The target is the CNA-B domain of Colossin-A from Dictyostelium discoideum: SDVSITLTNSGNGETSTIQTDVDGNYNFNHLLAGDYCIKVTQPDQYQFVVTSDDSVVDSTGEYCFKLT

The starting design is a 93-residue minibinder: GETFKSQDEAIKYFEDYAKKEGYKYDIKVKETKGHTYVRVKLYDKDGLVMDRIFVYDKDKKRYVEIFSLNITKDKDGIYNLQVSPYPYKFFLN

Folding the sequences together gives this model.
Amino acid sequence: SDVSITLTNSGNGETSTIQTDVDGNYNFNHLLAGDYCIKVTQPDQYQFVVTSDDSVVDSTGEYCFKLT
Amino acid sequence: GETFKSQDEAIKYFEDYAKKEGYKYDIKVKETKGHTYVRVKLYDKDGLVMDRIFVYDKDKKRYVEIFSLNITKDKDGIYNLQVSPYPYKFFLN
């Protein structure tokens, strides 16, 4: 479904927003090393369940990770 | 994506996969807010390569994937992310 997903580079604040395909898949390509967070930005109340600390999150949560 | 009949089936599958590929693994089973999850993290020498979460679906009687992150790094140090947030309906209010 067309769910909007935003990737933010935490070091410089740069963002990219893409939409998921019909199966809910998405890709972020050509990333350099850095700290990143992913967030669901679609207003349809979809929850993005994942955090780096294993908690189940509400729709306002971000999933964060490091590329080294 | 993959589904599993039990926690043990999921754990065995990813342990075998990690050993075959030479990854380190961290596989956890958790119960929180009435849900049971299997979370699989795999690592290579450069760090995280996989983070996947499976939740028990009572209607299907199987663990189904609700999140999949796969990280690849090419020889130039460029990363690509393949992500699959599977059906959010399990978590809609």
């Amino acid at each position: 479904s067309d769910v909007s997903i935003t990737l933010t580079n935490s070091g410089n604040g740069e963002t990219s927003t893409i939409q998921t395909d019909v199966d809910g898949n998405y890709n972020f390509n050509h990333l350099l090393a850095g700290d990143y967070c992913i967030k669901v930005t679609q207003p349809d109340q979809y929850q993005f369940v994942v955090t780096s600390d294993d908690s189940v999150v509400d729709s306002t949560g971000e999933y964060c990770f490091k590329l080294t | 994506g993959e589904t599993f009949k039990s926690q043990d089936e999921a754990i065995k599958y990813f342990e075998d996969y990690a050993k075959k590929e030479g990854y380190k693994y961290d596989i956890k089973v958790k119960e929180t807010k009435g849900h049971t999850y299997v979370r699989v993290k795999l690592y290579d020498k450069d760090g995280l390569v996989m983070d996947r979460i499976f939740v028990y679906d009572k209607d299907k009687k199987r663990y189904v994937e609700i999140f999949s992150l796969n990280i690849t790094k090419d020889k130039d140090g460029i990363y690509n992310l393949q992500v699959s947030p599977y059906p959010y309906k399990f978590f809609l209010n």

The binder's fifth strand pairs with the target's backbone from Y26 to L31. Its other strands cover the target's Y63 and L67 and the stretch from F48 to V56. All structures and changes in binding described here come from computation, not experiment. Each step makes one mutation in the incumbent, the best design so far.

Binder K30, in the first strand, rests against target D54. Should K30R count as a gain of binding? No, it is predicted to be neutral, and the incumbent stays. The arginine forms a salt bridge with D54 while binder R39 loses its own, so the two effects may cancel.

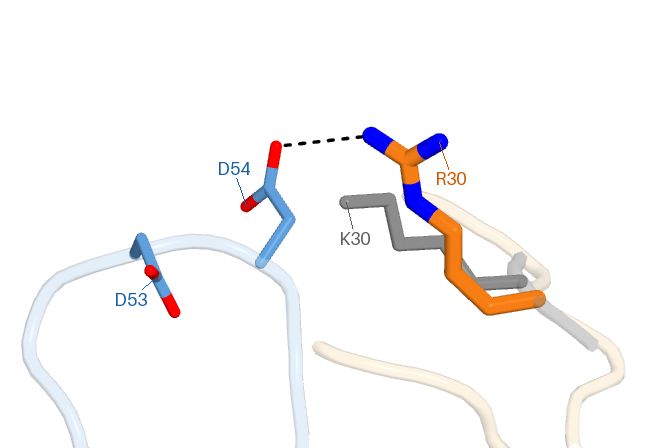
K30R is shown near target D53 and D54, with the old side chain gray, the new one orange and target residues blue. Here and below, any dashes link polar atoms that lie close in one sampled model; the text goes by what most predictions agree on, which may be fewer bonds.

Binder V83, in the fifth strand, touches target Y26 and pairs with its backbone. Is binding preserved with V83F? It is predicted to be preserved and improved, making this the incumbent. The phenylalanine keeps those contacts and reaches target F28, I38, Y63 and F65, probably filling a hydrophobic pocket too large for valine.

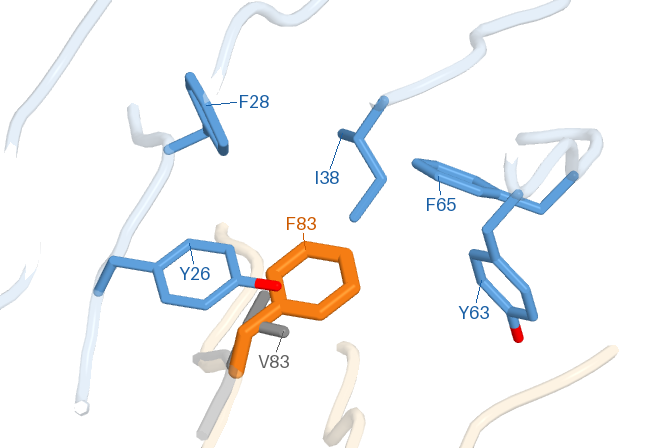
V83F is shown among target Y26, F28, I38, Y63 and F65.

Earlier in that strand, binder I78 lies against target H30. After I78Y, how well does the design bind? Slightly better, by prediction, and the mutation is carried forward. The tyrosine also touches target L32, although that contact need not be the cause of so small a gain.

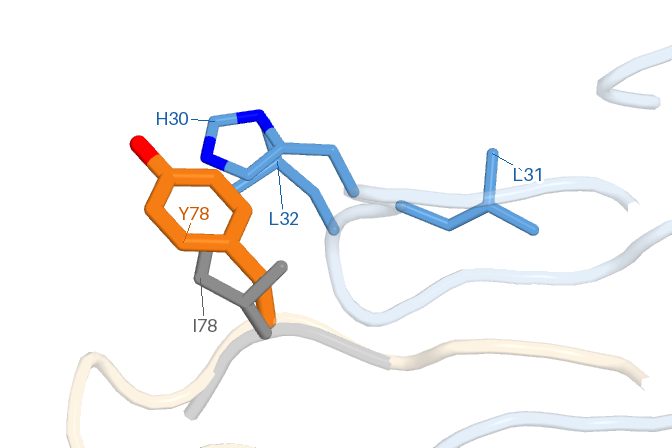
I78Y is shown beside target H30, L31 and L32.

Binder D51, in the third strand, hydrogen-bonds to target Y63. Does D51V raise, lower or preserve binding? It lowers predicted binding. Valine only grazes Y63 and the binder shifts, suggesting that the lost hydrogen bond helps position it.

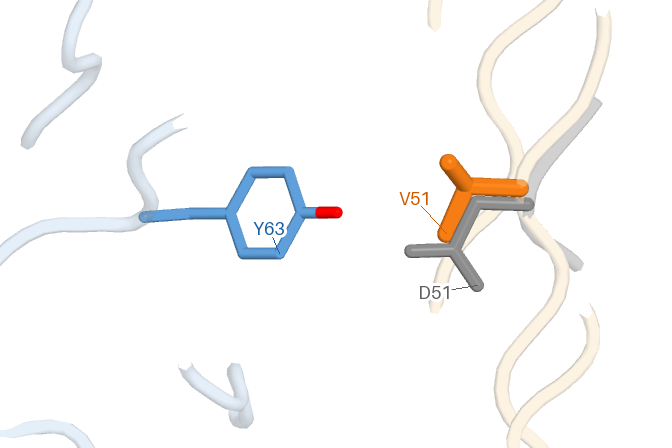
D51V is shown with target Y63.

Binder P85, in the loop after the fifth strand, just brushes target G24 and Y26. Is P85Y a gain-of-binding mutation? No, a slight loss is predicted. The tyrosine meets target V3, V40, Q42 and F48 and hydrogen-bonds with G24, Q42 and Y46. However, binder F83 loses contact with target Y63 and F65, which may outweigh these additions.

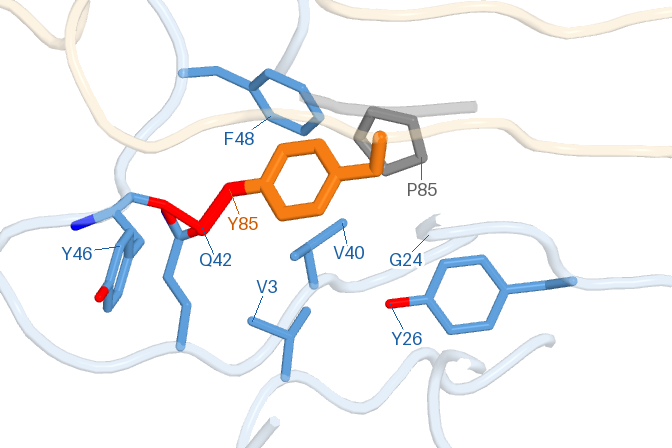
P85Y is shown among target V3, G24, V40, Q42, Y46 and F48.

Binder I71, in the fourth strand, sits against target L67. Does binding hold up with I71F? No, predicted binding falls sharply. The ring adds target F65, but the binder moves, and its D46 and Y79 lose contacts with target T68. The extra bulk probably pushes this end of the interface out of place.

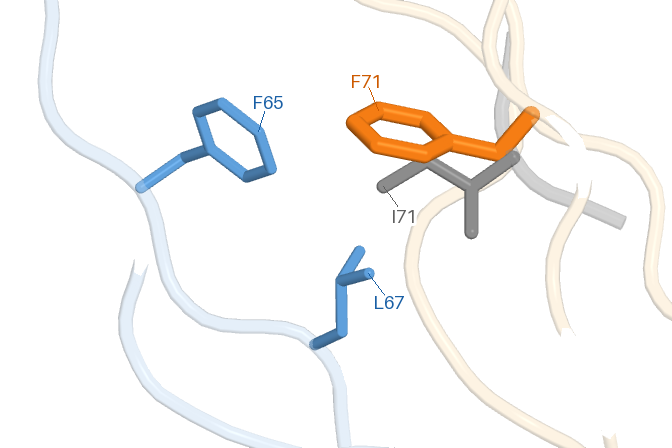
I71F is shown beside target F65 and L67.

Binder S84, ending the fifth strand, hydrogen-bonds to target N25. How well does the design bind after S84H? Less well, according to the prediction. Histidine touches target G24 and N25 and bonds to the G24 backbone, but the binder shifts and its F83 leaves target F28 and Y63. A larger residue may fit poorly here.

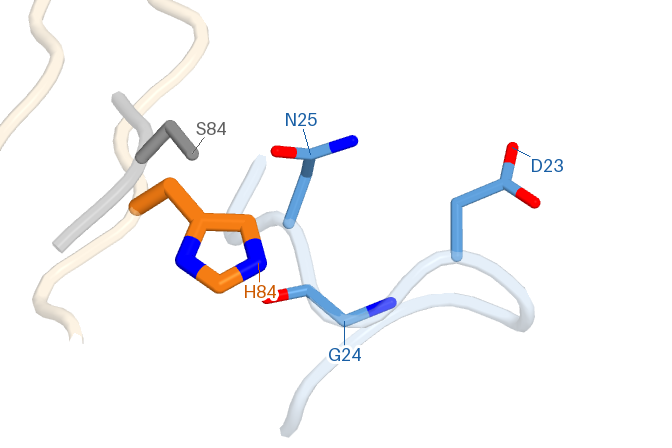
S84H is shown near target D23, G24 and N25.

Binder L81, midway along the fifth strand, nestles among target F28, L31, F65 and L67. Does L81V strengthen, weaken or preserve binding? It weakens modelled binding. Backbone pairing with F28 survives, but the side chain no longer reaches F28 or L31, probably leaving a hydrophobic space underfilled.

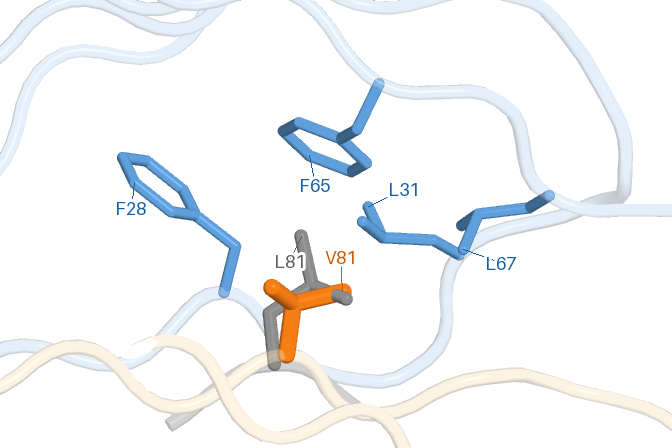
L81V is shown among target F28, L31, F65 and L67.

The incumbent still has S84 bonded to target N25. Should S84Y be considered a gain of binding? No, it is predicted to lose binding. Tyrosine leans on N25 without the hydrogen bond, again suggesting that a bulky ring suits this spot less than serine does.

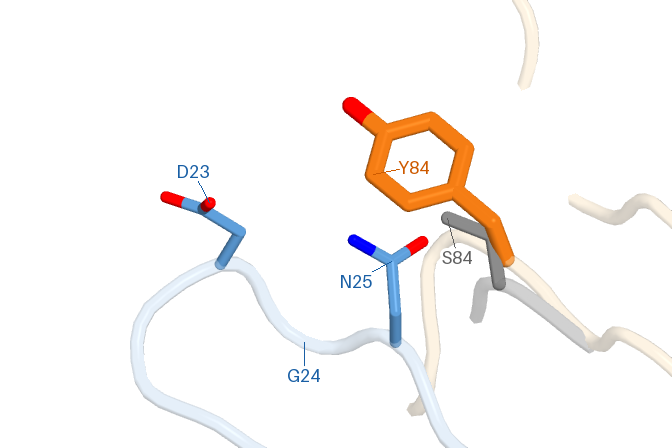
S84Y is shown near target D23, G24 and N25.

Binder Y78 lies across target H30 and L32. Is binding preserved with Y78K? Yes, the prediction is essentially unchanged, and the incumbent stays. Although the binder shifts, lysine touches both residues, so an aromatic ring appears unnecessary.

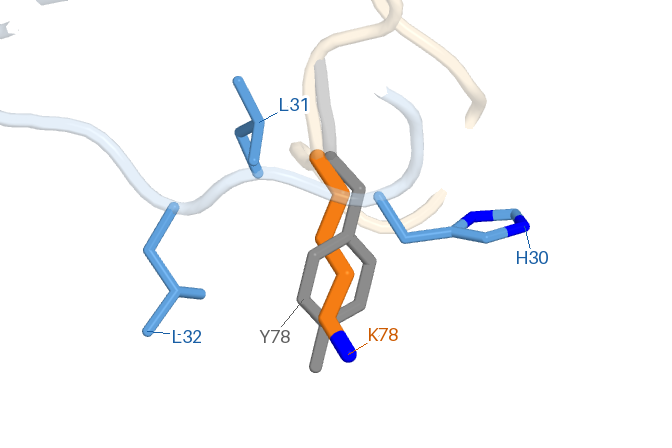
Y78K is shown beside target H30, L31 and L32.

If Y78S replaces that same tyrosine over target H30 and L32, how well does the design bind? It is expected to bind about as well as before, so Y78 remains. Serine touches only H30, and the binder resettles. The L32 contact seems dispensable, leaving tyrosine's slight edge over isoleucine unexplained.

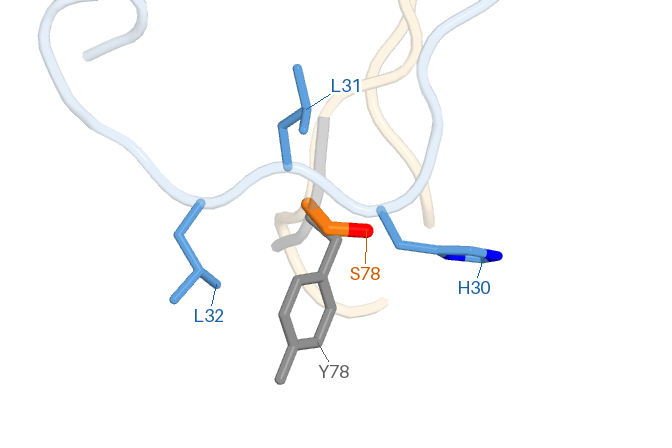
Y78S is shown beside target H30, L31 and L32.

Binder Y86, in the loop beyond the fifth strand, makes no consistent contact with the target. Does Y86Q raise, lower or preserve binding? It raises predicted binding and gives a new incumbent. Glutamine lies against target V3, T20 and G24, hydrogen-bonds to T20 and the S1 backbone, and pairs backbone to backbone with G24. The slimmer polar residue probably lets the loop settle onto the target, even though binder S84 loses its bond to target N25.

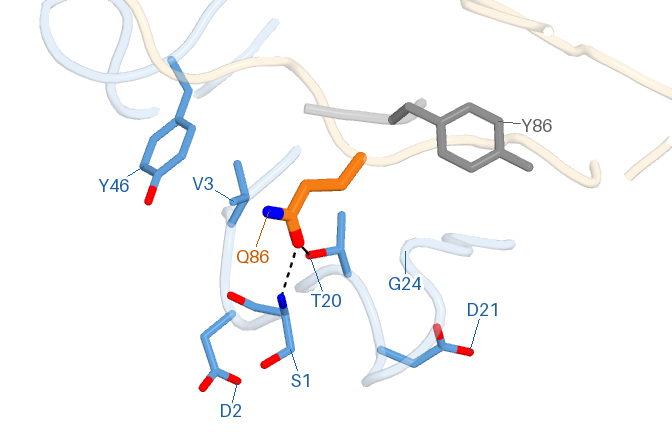
Y86Q is shown among target S1, V3, T20 and G24.

Binder S84 now simply rests against target N25. Does S84N qualify as a gain of binding? No, a loss is predicted. Asparagine restores a hydrogen bond to N25, but contacts elsewhere with target N27, V49 and V56 are lost. Small size may matter more here than the bond.

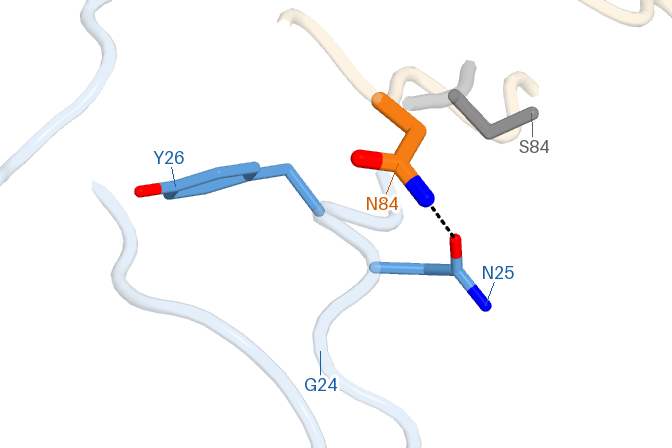
S84N is shown near target G24, N25 and Y26.

Binder F83 occupies the pocket lined by target Y26, F28, I38, Y63 and F65. Is binding maintained with F83I? No, computed binding is reduced. Isoleucine keeps the backbone pairing and touches target I5, F28 and I38, but its side chain misses Y26, Y63 and F65, and the binder moves. Like valine, it seems too small to span the pocket.

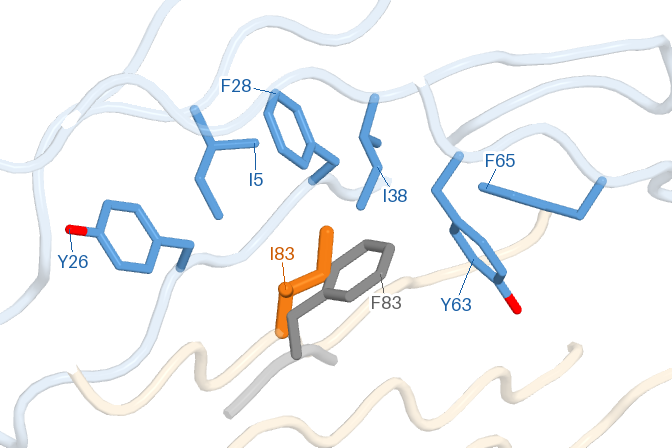
F83I is shown among target I5, Y26, F28, I38, Y63 and F65.

Binder P85 still only skims target G24 and Y26. After P85L, how well does the design bind? The prediction is that it binds less well. Leucine reaches target F48, but the binder shifts, and its I53 and I66 leave target V56 and V49, respectively. Proline may contribute by shaping the loop.

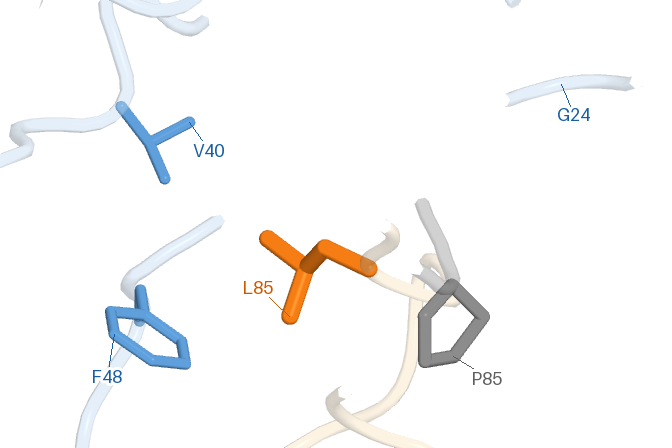
P85L is shown near target G24, V40 and F48.

P85Q puts a polar side chain in place of that proline near target G24 and Y26. Does it increase, decrease or preserve binding? It decreases predicted binding. Glutamine hydrogen-bonds to target Q47, yet the binder again shifts and sheds those contacts. Since aromatic, aliphatic and polar replacements all fall short, proline's rigidity is the likely asset.

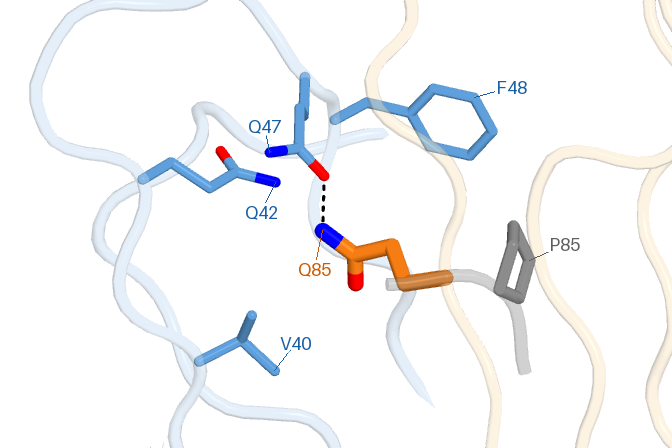
P85Q is shown near target V40, Q42, Q47 and F48, with the old binder laid onto the new pose.

The best design overall carries I78Y+V83F+Y86Q and is predicted to bind far better than the start, with moderate confidence in its modelled interface: GETFKSQDEAIKYFEDYAKKEGYKYDIKVKETKGHTYVRVKLYDKDGLVMDRIFVYDKDKKRYVEIFSLNITKDKDGYYNLQFSPQPYKFFLN

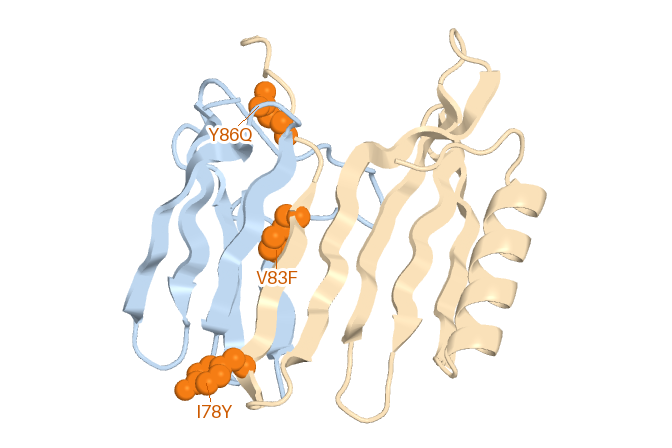
The final complex is shown with the target pale blue, the binder pale orange and the side chains of I78Y+V83F+Y86Q as orange spheres.

For this target, the predictions favor a binder strand that pairs with target Y26 to L31 and fills the neighboring hydrophobic surface with well-sized side chains: phenylalanine at binder position 83, leucine at 81 and, on the fourth strand, isoleucine at 71. They also favor polar partners around that core, with binder D51 bonding to target Y63 and binder Q86 tying the loop to target S1, T20 and G24.

On the binder, a small serine at 84 and a rigid proline at 85 are preferred, while position 78 tolerates varied side chains and position 30 accepts lysine or arginine. The predictions argue against shrinking 81 or 83, putting valine at 51, replacing S84 or P85 merely to add contacts and, above all, placing a bulky ring at 71.